The target is a DUF370 domain-containing protein, or possibly one domain of it, from a Syntrophomonadaceae bacterium: MFLHLGSDNMITTDQIIAIINIDEIVNKSIQDIIDIGIVEKKVNQIVPKDKAKSLIITTDRIFLSPISSATLLKRAKQSHEGGNYDTSGKWI

The starting binder is a nanobody, numbered sequentially along its chain: EVQLVESGGGLVQAGGSLRLSCVASGITNGLNAMAWYRQPPGNERDWVATIILDLTAYADSVKGRFTVSRDNAKNTLYLQMNSLEPEDTATYYCWDIIRKIWGQGTLVTVSS

A model of the two together, with the target as the first chain:
């Protein structure tokens, strides 16, 4: 099953580790990892970070998506289960 | 049920090295977002290092001395600690960021 992350970006739902609301990433160390990943071209920026609504971690890469975590979670649950997805609580 | 168990702590002289291990049990998708924290005696738990996929970050106090890594085939997170200082004395905990699970901790004591 596929999940559309925006533009031409699609992933298989069995690759998904986490779908996070970008506003719930409050820990500076995790923000620094994302910034490092952007500089090193290991984060797929579908949109610039300041326009992203969600962060998606898969088994092999990280995406910044303009689609909300709530919308992506609904789509993923329709095609697969969300047992591995973290959409709650603050990330530390 | 997922459990994290740290090991490798002990008493070491300043300037020495230790490697900590955190073995996870009951997992199926690997250790893809993990961190190390430490709690010095009588103090709060402080962030040490984070690894998400192959990306790493470190607290300024440990940069260049500590290295976080993992082996997903063994479901094990590592912390290689070099050039240890007495200020590194603490109980070290692994943290699974996604599953929100702490390990039970391993004590590191660095003597002068």
């Amino acid at each position: 099953m596929f999940l559309h992350l925006g533009s031409d970006n699609m992933i298989t739902t069995d690759q998904i580790i986490a779908i996070i609301n970008i506003d719930e990433i409050v820990n500076k160390s995790i923000q620094d990892i994302i910034d490092i990943g952007i500089v090193e071209k290991k984060v797929n920026q579908i949109v610039p970070k300041d326009k992203a609504k969600s962060l998606i971690i898969t088994t092999d890469r990280i995406f910044l998506s303009p689609i909300s975590s709530a919308t992506l979670l609904k789509r993923a649950k329709q095609s697969h289960e969300g047992g591995n997805y973290d959409t709650s609580g603050k990330w530390i | 049920e997922v459990q994290l168990v740290e090991s490798g702590g002990g008493l070491v002289q300043a300037g020495g090295s230790l490697r900590l291990s955190c073995v996870a049990s009951g997992i199926t998708n690997g250790l893809n977002a993990m961190a190390w924290y430490r709690q010095p005696p009588g103090n709060e738990r402080d962030w040490v290092a984070t690894i998400i996929l192959d990306l790493t970050a470190y607290a300024d106090s440990v940069k260049g001395r500590f290295t976080v890594s993992r082996d997903n085939a063994k479901n094990t997170l590592y912390l290689q600690m070099n050039s240890l200082e007495p200020e590194d004395t603490a109980t070290y905990y692994c943290w699974d960021i996604i599953r929100k699970i702490w390990g039970q901790g391993t004590l590191v004591t660095v003597s002068s």

The target site combines a helical stretch bearing I30, I33 and I36, strand residues including I17, I57 and I62, and loop residues such as K42 and I92. The nanobody initially meets it with all three CDR loops and some framework. Every structure and outcome here is a model's prediction, not a laboratory measurement. Each variant is built on and compared with the reference, the best design so far.

What happens with D54W and L55N in CDR2, plus K100Q in CDR3? The variant is predicted to bind far worse, and the model cannot place it reliably. In the reference, binder D54 and K100 form salt bridges with target K42 and D86, while binder L55 rests against target I33, G37 and K42. Removing both charges and making a hydrophobic contact polar could each be costly.

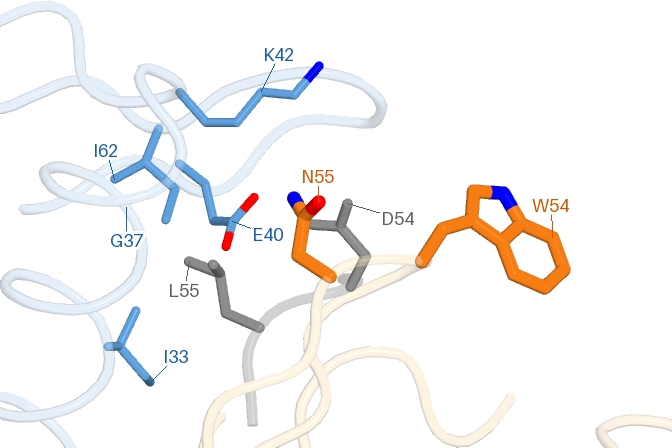
L55N and D54W are shown near target I33, G37 and K42, with old side chains gray, new ones orange and target residues blue. These views use one predicted model apiece and draw its polar contacts as dashes; the text follows the consensus of the predictions, so the two can differ.

How does the binder fare with I52A in CDR2 and I98V in CDR3? It ranks far lower, with no dependable pose. Both original isoleucines touch target W91, with binder I52 also meeting target I33 and binder I98 meeting target A18. Shortening both may leave this particular interface underfilled.

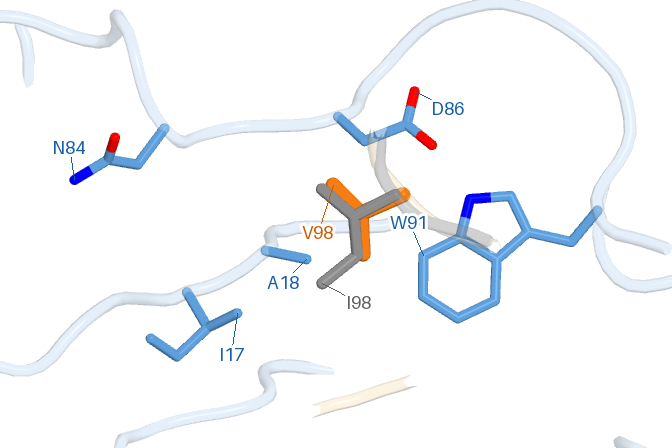
I98V is overlaid on the reference pose near target I17, A18 and W91.

What about N32Y in CDR1 with I97L in CDR3? The pair is expected to enhance affinity and becomes the reference. Binder Y32 keeps the contact with target I17, probably offering it more nonpolar surface, while binder L97 retains target W91 and adds I30. Binder Y37 and T50 gain hydrogen bonds to target N27 and S29, though the salt bridge to target D86 disappears. Either mutation could be responsible.

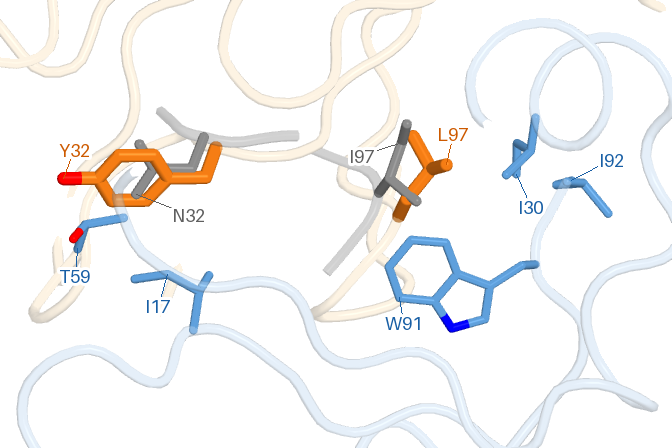
I97L and N32Y appear with target I17, I30 and W91.

Suppose CDR2 takes T56P while CDR3 reverts with L97I? Predicted affinity falls sharply. Binder T56 only grazed target I33 and I36, and L97 met target I30 and W91, but neither replacement holds a steady contact. The pose shifts and the recently gained hydrogen bonds vanish. Proline's backbone constraint or isoleucine's earlier branching might be the cause.

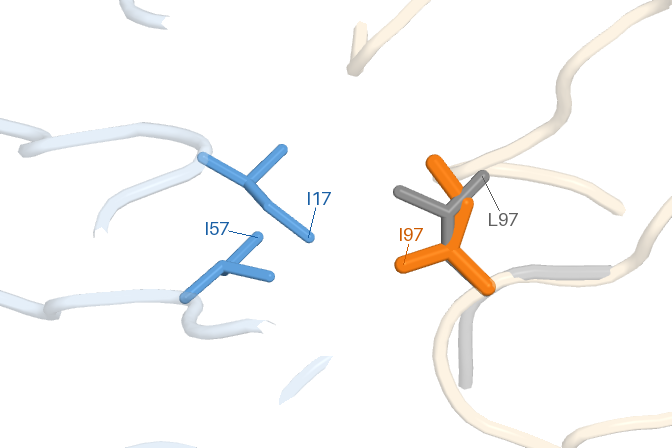
L97I is shown near target I17 and I57, with the old binder overlaid on the new pose.

What comes of A33L in CDR1 with I52A and L55I in CDR2? This variant is predicted to bind better, and all three mutations carry forward. Binder residue 33 trades target W91 for I57, and A52 still touches target I33. Binder I55 keeps target I33 and G37 and adds I36, K42 and I62, while binder D54 gains a backbone hydrogen bond to target K42. Binder Y37 and T50 lose their hydrogen bonds, so improved hydrophobic fit may be compensating. I52A, part of an earlier setback, is acceptable in this company.

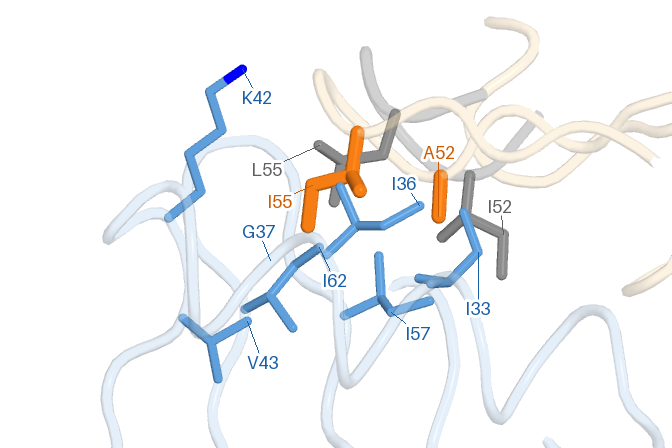
L55I and I52A are drawn among target I33, I36, K42, I57 and I62.

Now consider Y32H, A57G and R99Y, one in each CDR: what follows? The combination is predicted to be very harmful. Binder residue 32 keeps target I17 but loses T59. Binder A57 lay against target D32 and I33, whereas glycine merely brushes target I33 and I36, and binder I55 loses target I62. Binder residue 99 has no steady contact either way, which suggests that thinner packing at the other positions is the problem.

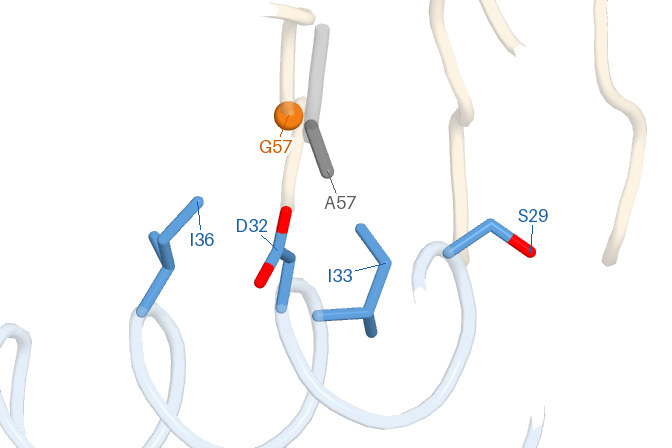
A57G is shown beside target D32, I33 and I36.

How do L97K and I98W in CDR3 compare? They rank far below the reference. Binder K97 lies more fully against target I30 than the leucine did, and residue 98 keeps target A18 while exchanging I17 and K90 for W91 and I92. Binder D54 loses its backbone hydrogen bond. Charge beside a hydrophobic residue, or added bulk, may outweigh the new contacts.

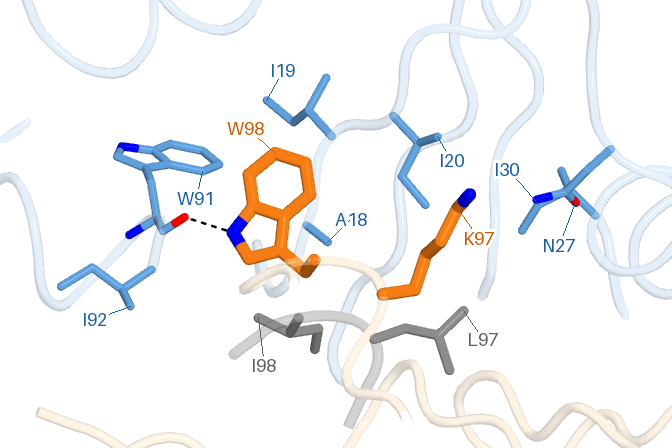
I98W and L97K appear near target A18, I30, W91 and I92.

What is the effect of N29S in CDR1 with I98V in CDR3? The pair is predicted to be helpful and gives a new reference. Binder residue 29 has no steady target contact before or after. Binder I98 sat against target I17, A18 and K90, while valine only skims target I17, A18 and I92. These contacts do not explain the gain. Notably, I52A and I98V, unfavorable together in the starting design, now coexist.

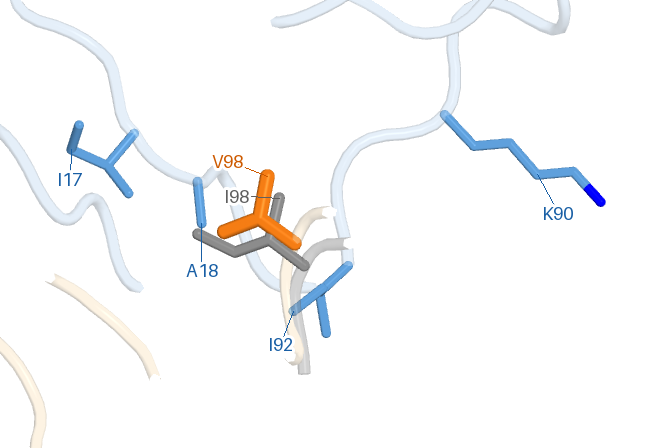
I98V is drawn with target I17, A18, K90 and I92.

Where do Y32P in CDR1 and I55D in CDR2 lead? They are expected to reduce affinity greatly, and no reliable pose emerges. Proline removes the ring that met target I17 and T59. Aspartate brings charge to a spot lined by target I33, I36 and I62, where shedding its water would probably be expensive despite nearby target K42.

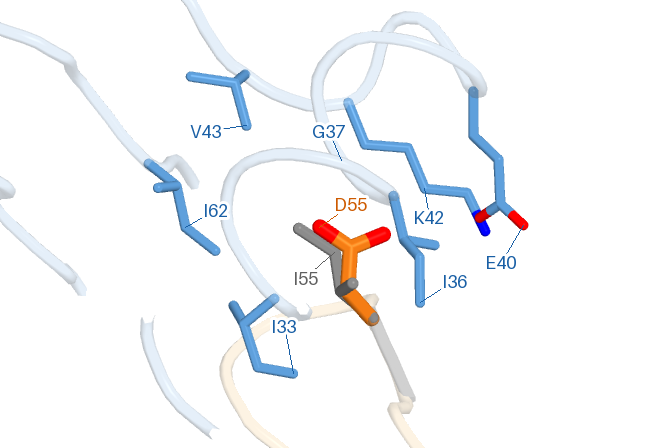
I55D is overlaid on the reference pose among target I33, I36, K42 and I62.

And if I55D is paired with A57W, also in CDR2? The variant again ranks far lower, with its placement uncertain. Besides losing the isoleucine's hydrophobic contacts, it puts a large ring where alanine fitted against target D32 and I33, possibly crowding the helix.

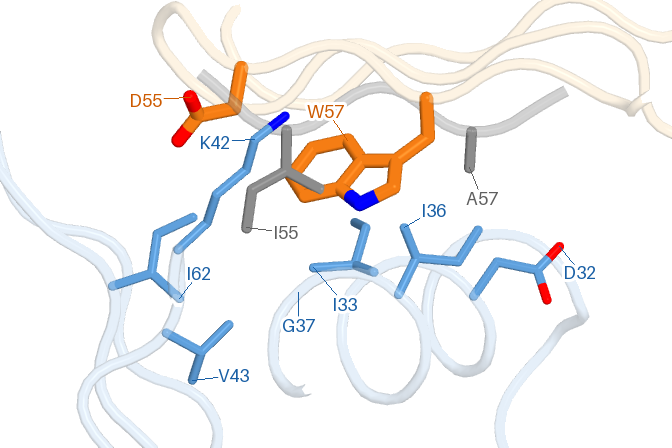
I55D and A57W are shown near target D32, I33, I36 and K42.

What do L53D and I55K in CDR2 do alongside V98T in CDR3? Predicted binding is much worse. The binder adopts another pose: residue 53 leaves target D60, R61 and I62 to hydrogen-bond with target N27 and S29, K55 finds no steady partner, and T98 moves to target I36. The new hydrogen bonds apparently cannot replace CDR2's hydrophobic packing.

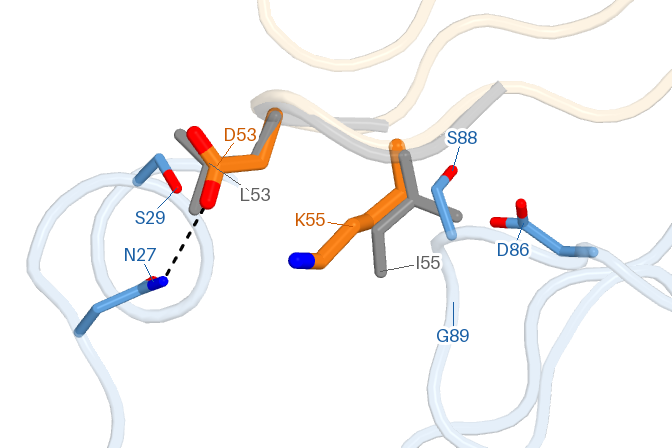
I55K and L53D appear near target N27 and S29, with the old binder overlaid on the new pose.

How about A52K in CDR2 with V98D in CDR3? A large loss of affinity is predicted, and the model settles on no trustworthy pose. Binder A52 faced target I33, and V98 lightly touched target I17, A18 and I92. Both surroundings are nonpolar and probably accommodate charges poorly.

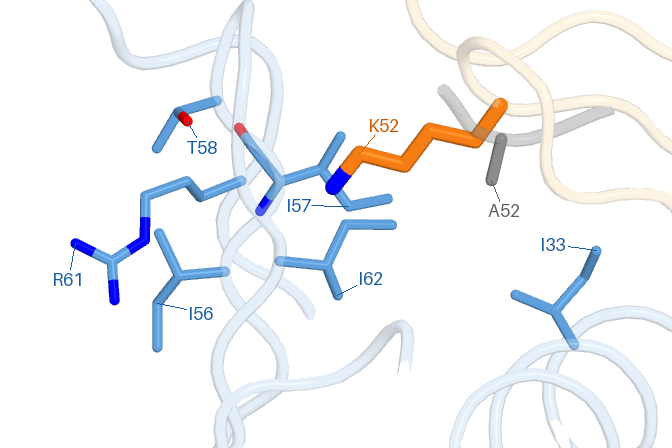
A52K is overlaid on the reference pose near target I33, I57 and I62.

What if L33A, L97I and V98I restore starting residues in CDR1 and CDR3? The design ranks much lower. Binder residue 33 loses target I57 and the pose changes, sending binder residue 97 from target I92 to T59, D60 and R61, and residue 98 to target I33, I36 and I62. The reference residues may work as a set to position the loops.

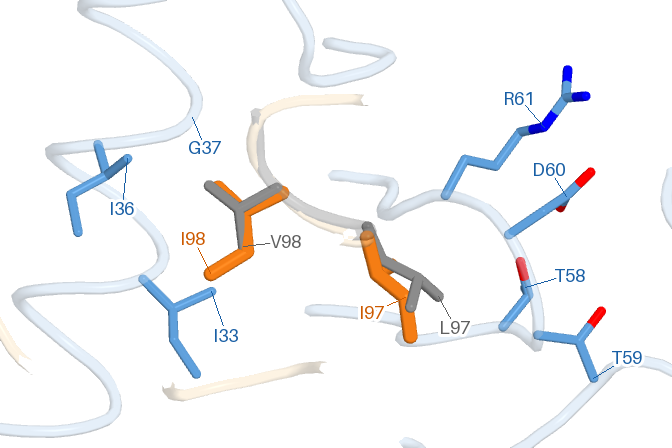
L97I and V98I are drawn near target I33, I36, T59 and R61, with the old binder overlaid on the new pose.

What results from A52V in CDR2 and V98W in CDR3? This variant is predicted to bind far worse. In a different pose, binder residue 52 moves from target I33 to I17, and W98 lands on target K42, R61 and I62, which CDR2 previously covered. Both replacements are hydrophobic, so size is the likelier difficulty in this background.

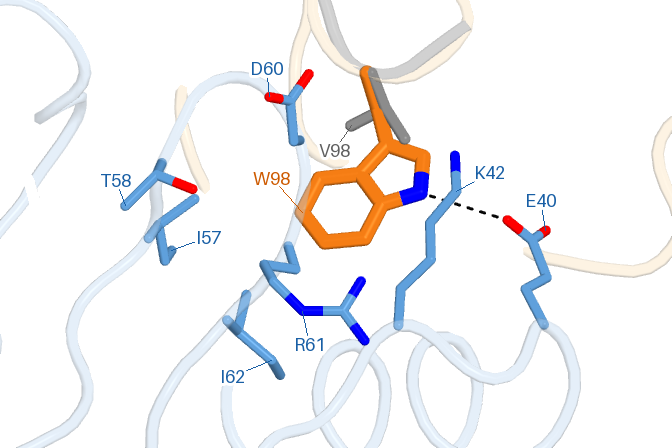
V98W is shown near target K42, R61 and I62, with the old binder overlaid on the new pose.

What happens when CDR2 receives D54R and T56Q? The pair is predicted to be harmless but no improvement, so the reference stays. Binder R54 no longer nestles against target K42 but preserves the backbone hydrogen bond, and Q56 grazes target I33 and I36 as threonine did. Tolerating a charge reversal suggests that the backbone matters more here than the acid.

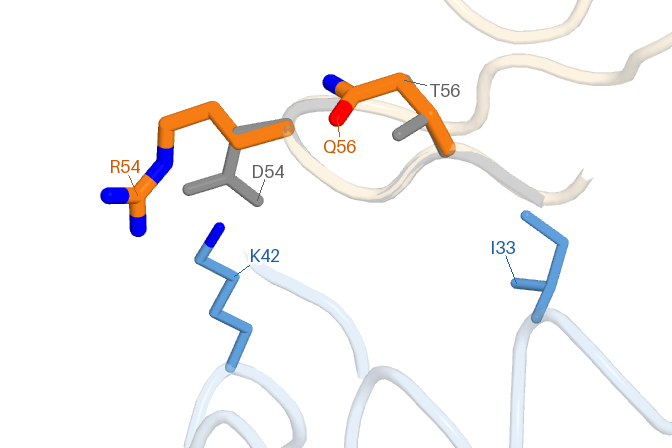
D54R and T56Q appear beside target I33 and K42.

How do L33Y in CDR1 and D54Y in CDR2 fare? They are expected to reduce affinity substantially. The pose changes, with binder residue 33 leaving target I57 for I33 and I62, and residue 54 giving up target K42 for I30. Either ring may be too bulky for the previous arrangement.

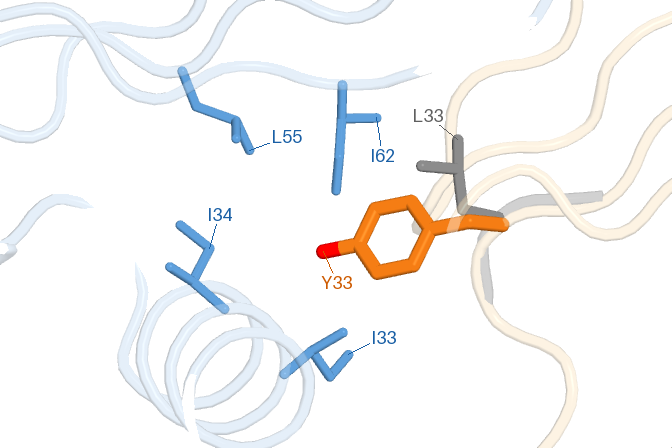
L33Y is drawn near target I33, I34 and I62, with the old binder overlaid on the new pose.

The best design carries N29S, N32Y, A33L, I52A, L55I, I97L and I98V, and ranks far above the start, with a confidently predicted interface: EVQLVESGGGLVQAGGSLRLSCVASGITSGLYLMAWYRQPPGNERDWVATIALDITAYADSVKGRFTVSRDNAKNTLYLQMNSLEPEDTATYYCWDLVRKIWGQGTLVTVSS

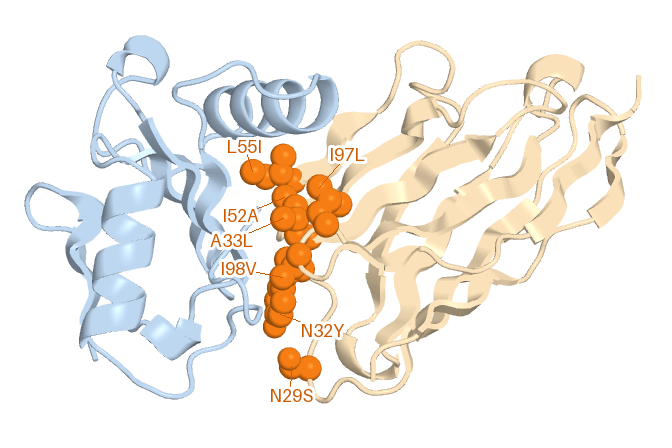
The final complex shows the target in pale blue, the binder in pale orange and the changed side chains as orange spheres.

Against this target, the predictions favor closely fitted hydrophobic side chains, although the mutations always came in groups and their individual contributions remain inferences. CDR2 carries much of the interface: binder I55 meets target I33, I36, G37, K42 and I62, binder L53 lies along target D60 to I62, and small alanines at binder positions 52 and 57 sit against target I33. Binder position 54 supplies a backbone hydrogen bond to target K42 and accepts either charge.

Around this core, the predictions favor binder tyrosine at 32 against target I17 and T59, leucine at 33 against target I57, leucine at 97 against target I92, and a compact valine at 98. They argue against polar or charged residues at binder position 55, charges at 52, 53, 97 and 98, large rings at 33, 54, 57 and 98, and proline at 32 or 56.